# Side-chain swaps in a nanobody against an ArnR1-like protein

The target is an ArnR1-like winged helix-turn-helix domain-containing protein from Methanosarcinaceae.

Target sequence: MIHLGGINIKRRSKTDIAEEILKVAMNGANKTHIVNEANINFNIASRYLEMLNEKELIKHENGFFITTDKGKIFHGIAKELKL

Starting nanobody, numbered sequentially along the chain: EVQLVESGGGLVQPGRSLTLSCAASGFLSSFLLVGWYRQAPGKQRELVAAIVRGKGAYADSVKGRFTISRDNAKNSIYLQMNSLRPEDTALYYCAADKRYTYEMDYWGQGTQVTVSS

Structure prediction before any mutation:
């Protein structure tokens, strides 16, 4: 959280975006659904989906993304970490 | 160098319970996240349970049966495993993460759990 002259500005962190994608993909989603539900653009969604897939938090098959058990665990932990 | 050492594995019958322990050689309180992974023969290692402070989260396959806990004063992490199934047979690893990078920084050597009639 950043304070500017008594105004709190909350930036969307890498974790915030990743957690929203994991939430949206809990029961499976295509990229368009992720873009719309997470309120991000297509380029940002592509970058995060690639990272999440590499770290095995989300799996990708035929344009369909579903949050893995690992992804569900990290998502639940991130809610606790609301730093 | 931080070391994690698991204990408590063994051979148990289906439906029984087992408690795994993980002793940390360093200050457990310096780790943001601690957890348990398991690896069955021929399978990839999978995250089973993790805890931050007092909040645990679990893989769907173990939810309601396994409970993770953390005792910073004793430098120990525990996994209570109830209603064990043959599918729970695996090498269980304790792991810890200082940063939220979606990877664990430190790993134990593992303790074997075998569930068989």
């Amino acid at each position: 959280m950043i304070h500017l002259g008594g105004i709190n500005i909350k930036r969307r962190s890498k974790t915030d975006i990743a957690e929203e994608i994991l939430k949206v993909a809990m029961n499976g989603a295509n990229k368009t659904h992720i873009v719309n539900e997470a309120n991000i653009n297509f380029n940002i969604a592509s970058r995060y989906l690639e990272m999440l897939n590499e770290k095995e938090l989300i799996k990708h098959e035929n344009g369909f993304f579903i949050t893995t058990d690992k992804g569900k665990i990290f998502h639940g932990i991130a809610k606790e970490l609301k730093l | 160098e931080v070391q994690l050492v698991e204990s408590g594995g063994g051979l148990v019958q289906p439906g029984r319970s087992l408690t795994l322990s993980c002793a940390a050689s360093g200050f457990l309180s310096s780790f943001l996240l601690v957890g348990w992974y398991r690896q069955a023969p021929g399978k990839q290692r999978e995250l089973v349970a993790a805890i931050v402070r007092g909040k645990g989260a679990y893989a769907d396959s173990v939810k309601g049966r396994f409970t993770i806990s953390r005792d910073n004063a004793k430098n120990s992490i525990y996994l209570q495993m109830n209603s064990l199934r043959p599918e729970d047979t695996a090498l269980y690893y304790c792991a810890a993460d200082k940063r939220y990078t979606y990877e664990m920084d430190y790993w134990g050597q593992g303790t074997q759990v075998t569930v068989s009639s």

All structures and binding effects described here are computed predictions, not measurements.

## 1. V52->M and T101->A

The complex between the target and the V52->M, T101->A variant is predicted to be far less tight than that of the starting design, our first baseline. The binder's V52, in CDR2, rests against target I77, E80 and L81, while T101 in CDR3 only grazes target K55. The candidate cannot be placed reliably on the target. A long methionine may fit poorly where a compact valine sits, but either swap could be responsible, and neither is kept.

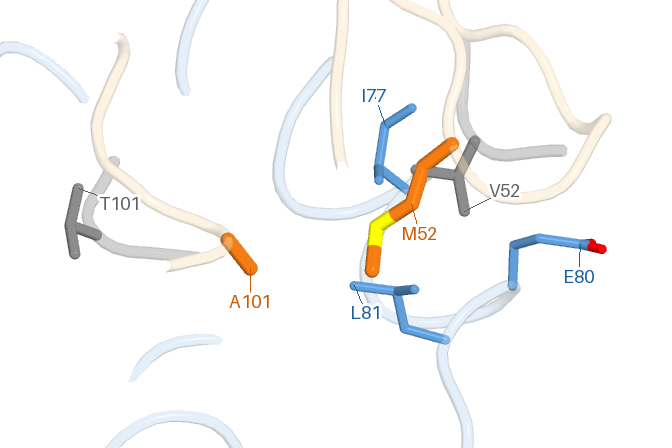
V52->M and T101->A laid onto the baseline pose, with old side chains gray, new ones orange, and target I77, E80 and L81 blue. These views use one predicted model apiece and draw its polar contacts as dashes; the text follows the consensus of the predictions, so the two can differ.

## 2. A57->E

The A57->E variant is predicted to bind far less strongly. In the baseline, this CDR2 alanine lies against target I73 and I77; with glutamate, no dependable binding geometry emerges. In this sequence context, a larger, charged side chain may be hard to accommodate beside those isoleucines. The baseline is unchanged.

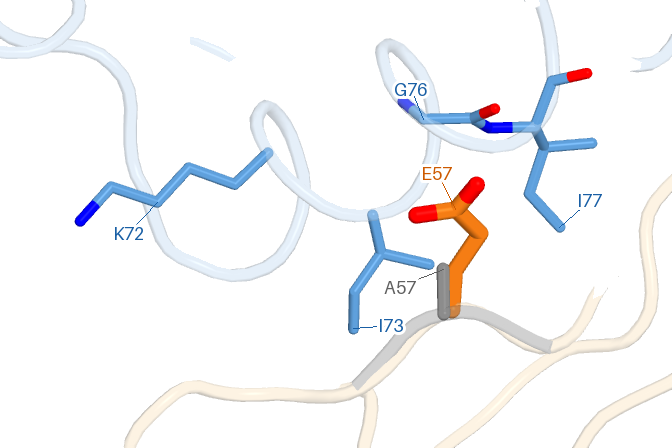
A57->E laid onto the baseline pose, beside target K72, I73, G76 and I77.

## 3. L33->N and Y100->W

With L33->N and Y100->W in place, predicted binding falls sharply. The binder's L33, in CDR1, touches target F74 and I77. Its Y100, in CDR3, covers target F74, I77, A78 and L81 and hydrogen-bonds to the backbone of F74 and A78.

The candidate's position on the target is uncertain. Asparagine may be too polar for this greasy patch, or tryptophan too bulky, and both are dropped.

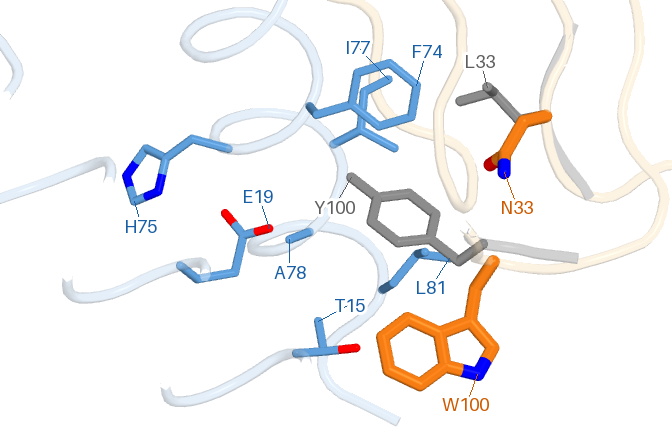
Y100->W and L33->N laid onto the baseline pose, near target F74, I77, A78 and L81.

## 4. V52->I and Y102->N

Swap in V52->I and Y102->N and the nanobody ends up a much weaker predicted binder. Y102 in CDR3 lies against target M51, K55, L57 and F74, hydrogen-bonds to E19, and makes a backbone hydrogen bond to K70. No trustworthy complex is found for the candidate. Losing that ring seems more drastic than adding a carbon to V52 beside target I77, E80 and L81, but the effects are not separated. The starting design remains the baseline.

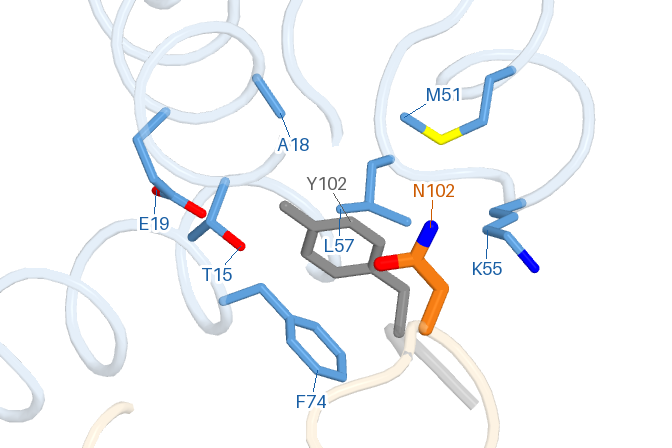
Y102->N laid onto the baseline pose, near target E19, M51, K55, L57 and F74.

## 5. Y100->F and M104->F

The complex with the Y100->F, M104->F variant is modelled as tighter than the baseline's. Without a hydroxyl, the binder's F100 gives up the hydrogen bonds to the target backbone. It also loses contact with target A78 but stays on F74, I77 and L81. Further along CDR3, M104 has no consistent partner, whereas F104 reaches target F74. The binder's A57 also gains target G76.

Extra aromatic packing around F74 plausibly outweighs the lost hydrogen bonds, though neither swap can take the credit alone. Both enter the baseline.

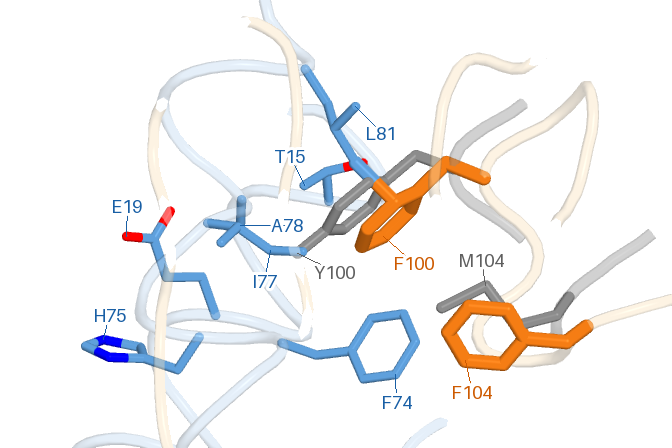
Y100->F and M104->F, with target F74, I77, A78 and L81.

## 6. R53->S and T101->V

The R53->S, T101->V variant is expected to bind far less strongly. R53 in CDR2 hydrogen-bonds to the backbone of target E80 and leans on L83, while the binder's T101 now makes a backbone hydrogen bond to target K55. The candidate has no reliable placement. Serine is probably too short to replace arginine's contacts, although valine could also disturb CDR3. Neither is carried forward.

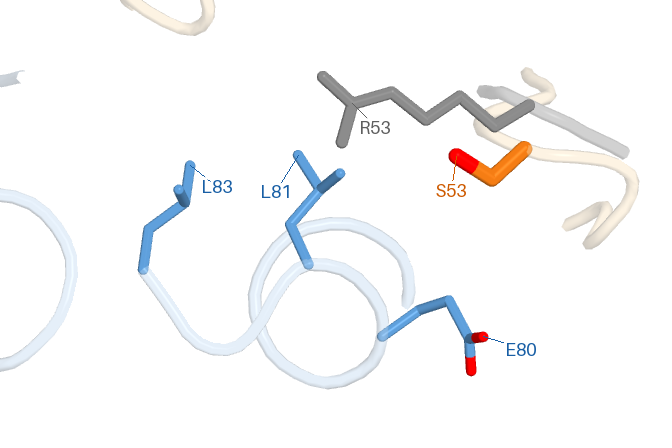
R53->S, with target E80, L81 and L83.

## 7. Y102->M

With Y102->M in place, computed binding falls. Methionine touches the same target residues as tyrosine, namely A18, M51, K55, L57 and F74, but the backbone hydrogen bond to target K70 disappears. Elsewhere, binder L33 gains target I77, binder E103 packs against target K55, and binder A57 leaves target G76.

Similar neighbours need not mean a similar fit: a rigid ring may fill this site and steady the loop better than a flexible chain. Y102 stays.

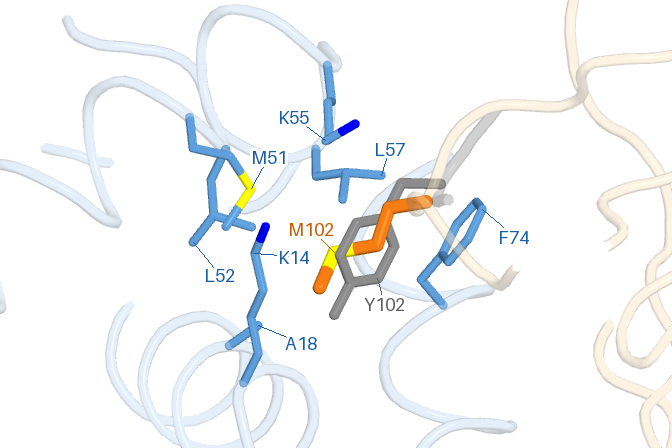
Y102->M, with target A18, M51, K55, L57 and F74.

## 8. L33->I and R53->M

Swap in L33->I and R53->M and the design becomes a far weaker binder in the prediction. In the baseline, L33 meets target F74, and R53 meets target E80 and L83; the candidate's contacts are too uncertain to read. Methionine has no side-chain hydrogen-bond donor, and isoleucine branches closer to the backbone than leucine, so either could spoil the fit. The baseline stands.

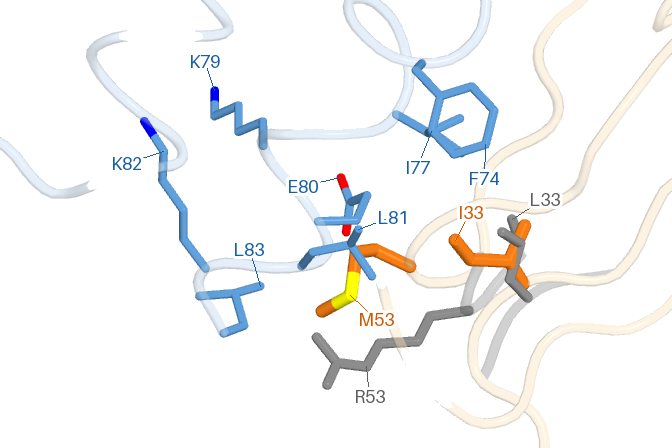
R53->M and L33->I laid onto the baseline pose, near target F74, I77, E80 and L83.

## 9. F100->Y and Y102->F

The F100->Y, Y102->F variant forms a complex predicted to be less tight than the baseline's. In effect, a hydroxyl moves from one CDR3 ring to another. Position 100 keeps target L81 but loses F74 and I77. Position 102 leaves target A18, M51 and K55 to lie against K70, I73 and I77, retaining L57, F74 and its backbone hydrogen bond.

Binder L32 also loses target L81, and binder L33 and L47 lose target F74, which suggests that the whole hydrophobic cluster is disturbed. Both swaps are discarded.

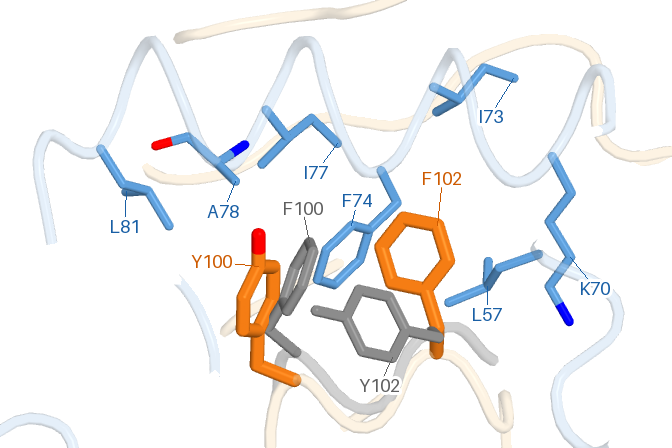
Y102->F and F100->Y, with target L57, K70, I73, F74, I77 and L81.

## 10. T101->Y and Y102->M

The T101->Y, Y102->M variant is expected to bind less strongly. The binder's Y101 touches target K14 in place of threonine's backbone hydrogen bond to target K55. M102 holds only target L57 and F74, and the unchanged F100 loses target F74 and I77. The pair seems to pull CDR3 off the hydrophobic patch, and the baseline does not change.

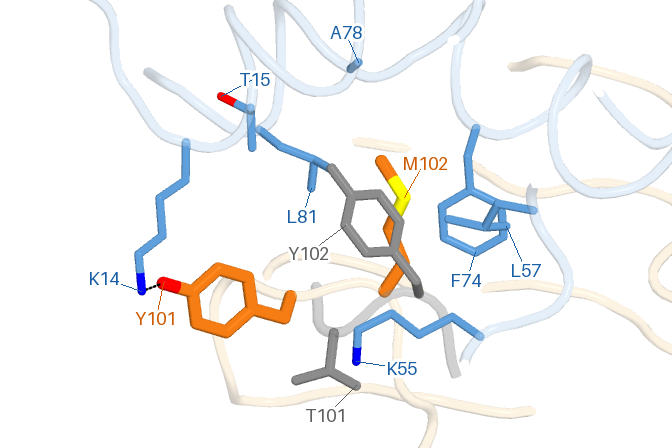
Y102->M and T101->Y, with target K14, K55, L57 and F74.

## 11. E103->D

With E103->D in place, predicted binding rises. This CDR3 side chain keeps its charge but is a carbon shorter, and its salt bridge moves from target K55 to target K70. Next door, the binder's Y102 leaves target K55 to pack against and hydrogen-bond with target E19, while binder A57 loses target G76.

The shorter acid may let the loop settle where the tyrosine hydroxyl can reach E19. D103 joins the baseline.

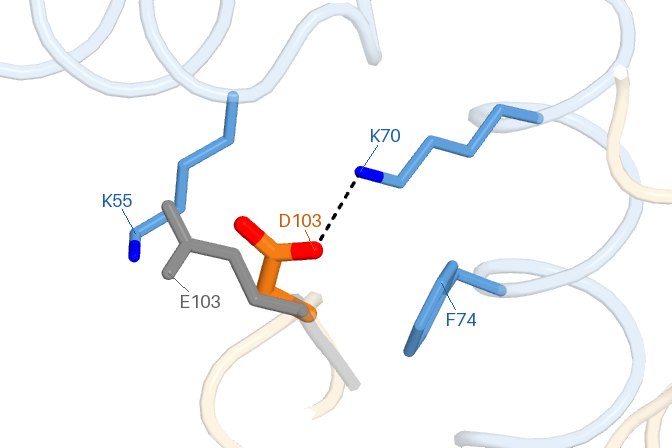
E103->D, with target K55, K70 and F74.

## 12. A59->Y

Swap in A59->Y and the nanobody is expected to be a weaker binder. A59 in CDR2 only brushes target I73, whereas tyrosine rests against target D69. Over in CDR3, however, T101 loses its backbone hydrogen bond to target K55, and Y102 trades its hold on target E19 for packing against that lysine. Bulk at this edge may tilt the binder at the expense of more useful contacts. A59 is retained.

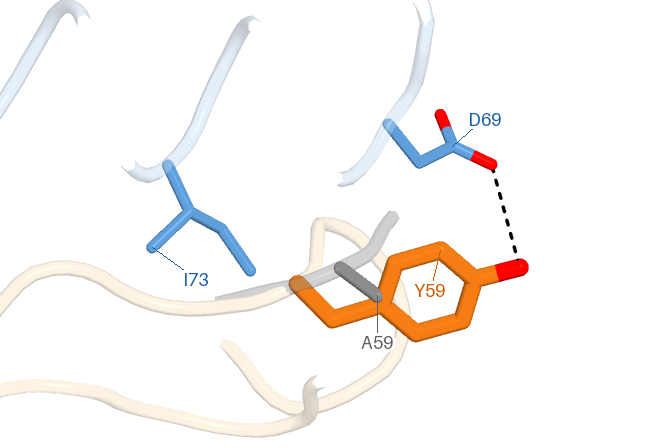
A59->Y, with target D69 and I73.

## 13. F100->Y and Y102->L

The complex with the F100->Y, Y102->L variant is computed to be far less tight than the baseline's. The binder's F100 covers target F74, I77, A78 and L81, but Y100 finds no lasting contact. L102 keeps target F74 and shifts from A18, E19 and L57 to K55, L81 and L83, losing the E19 hydrogen bond.

Binder L33 gains target L81 and binder A57 gains target G76, but binder R53 comes near the like-charged target K82. The likeliest cost is losing the fit of both CDR3 rings at once. Neither swap is kept.

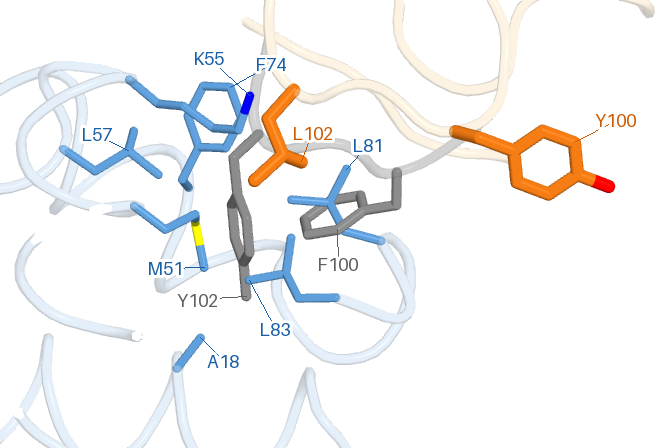
Y102->L and F100->Y, with target A18, K55, L57, F74, L81 and L83.

## 14. Y102->M

The Y102->M variant, now made alongside D103, is predicted to bind less strongly. Methionine retains target L57 and F74 and adds K55, but gives up A18 and E19, including the hydrogen bond. Binder F100 loses target I77 and A78, and the D103 salt bridge switches from target K70 to K55, although binder A57 gains target G76. Tyrosine appears to help position its neighbours, and it remains in the baseline.

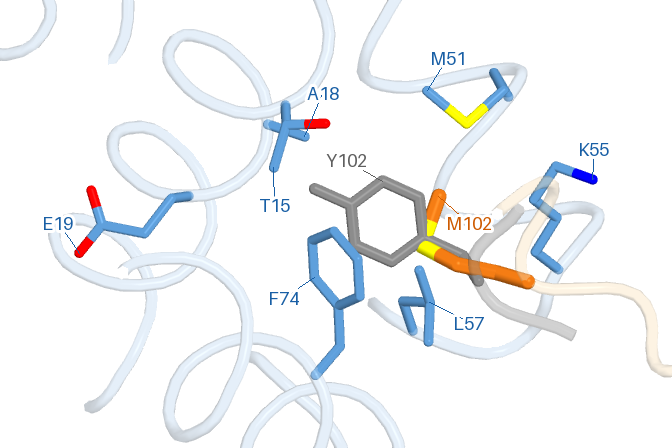
Y102->M, with target A18, E19, K55, L57 and F74.

## 15. A57->E and D97->A

With A57->E and D97->A in place, modelled binding rises sharply. The binder's E57 keeps alanine's contact with target I73 and adds G76, with no salt bridge. Position 97 in CDR3 has no steady partner on the target before or after. Binder A59 gains target D69, binder F100 gains target L83, and binder R53 trades its hydrogen bond to the target E80 backbone for packing on L81.

A57->E alone fares very poorly in candidate 2, and the contacts do not explain the reversal. Removing D97 may alter CDR3's shape or offset the added charge, or the intervening swaps may matter. Both swaps enter the baseline.

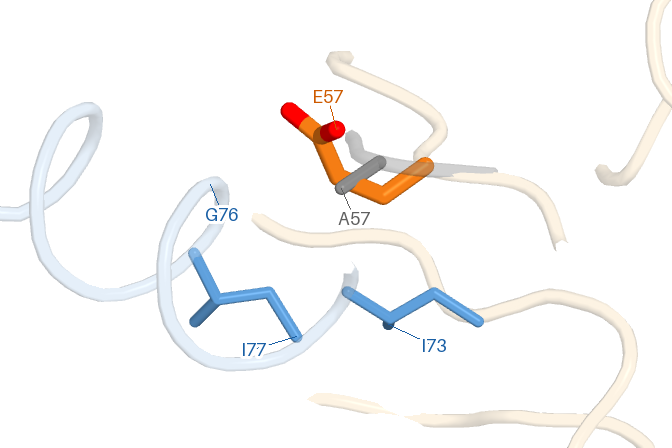
A57->E, with target I73, G76 and I77.

## 16. A50->V and Y102->R

Swap in A50->V and Y102->R and the prediction is a far weaker binder. A50 in CDR2 just skims target I73 and I77, while Y102 nestles among target A18, E19, L22, L57 and F74 and hydrogen-bonds to E19. No convincing pose emerges for the candidate. Arginine would bring charge into a largely nonpolar site, and valine may crowd the target helix. Both are dropped.

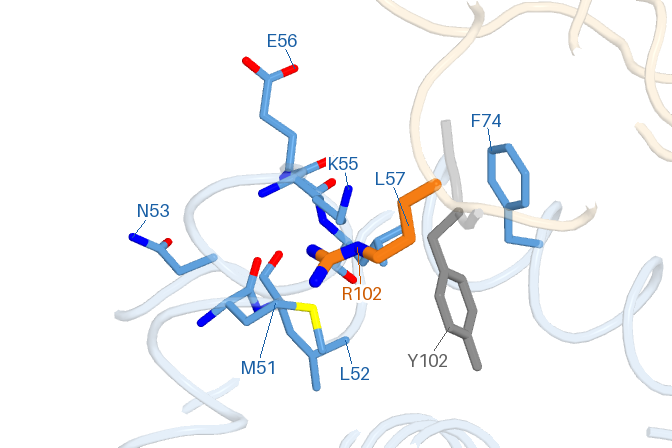
Y102->R laid onto the baseline pose, near target M51, K55, E56, L57 and F74.

## What this target wants from a binder

The best design is candidate 15, predicted to bind far more strongly than the start, with a confidently modelled interface. It carries A57->E, D97->A, Y100->F, E103->D and M104->F.

Final sequence: EVQLVESGGGLVQPGRSLTLSCAASGFLSSFLLVGWYRQAPGKQRELVAAIVRGKGEYADSVKGRFTISRDNAKNSIYLQMNSLRPEDTALYYCAAAKRFTYDFDYWGQGTQVTVSS

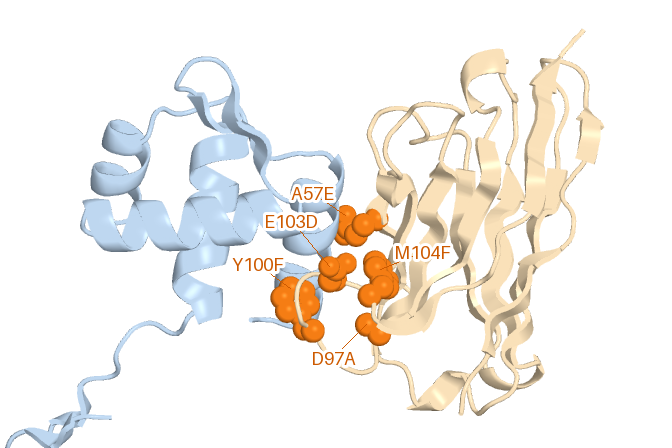
The final complex, with the target pale blue, the binder pale orange, and side chains that differ from the start as orange spheres.

The predictions favor hydrophobic cover over the helical face formed by target I73, F74, I77, A78 and L81. The binder supplies it with aliphatic L32, L33, V52 and framework L47, plus the rings of F100 and F104, which are favored as a pair. At binder position 102 they favor tyrosine, whose ring packs against target L57 and F74 while its hydroxyl can reach E19. Every candidate replacing it fares worse, though only methionine is tested alone.

Around this core, the predictions favor a short acid at binder position 103, facing target K70. They also favor keeping binder R53 and T101, although these are only changed alongside other residues. Glutamate at binder position 57 is favored only in the company of A97 and the revised CDR3.

They disfavor a bulky ring at binder position 59. Paired swaps, which are less conclusive, also argue against enlarging A50 or V52, replacing L33, or putting tryptophan at position 100. Avoid gaining a contact at the edge if it pulls CDR3 out of its predicted fit.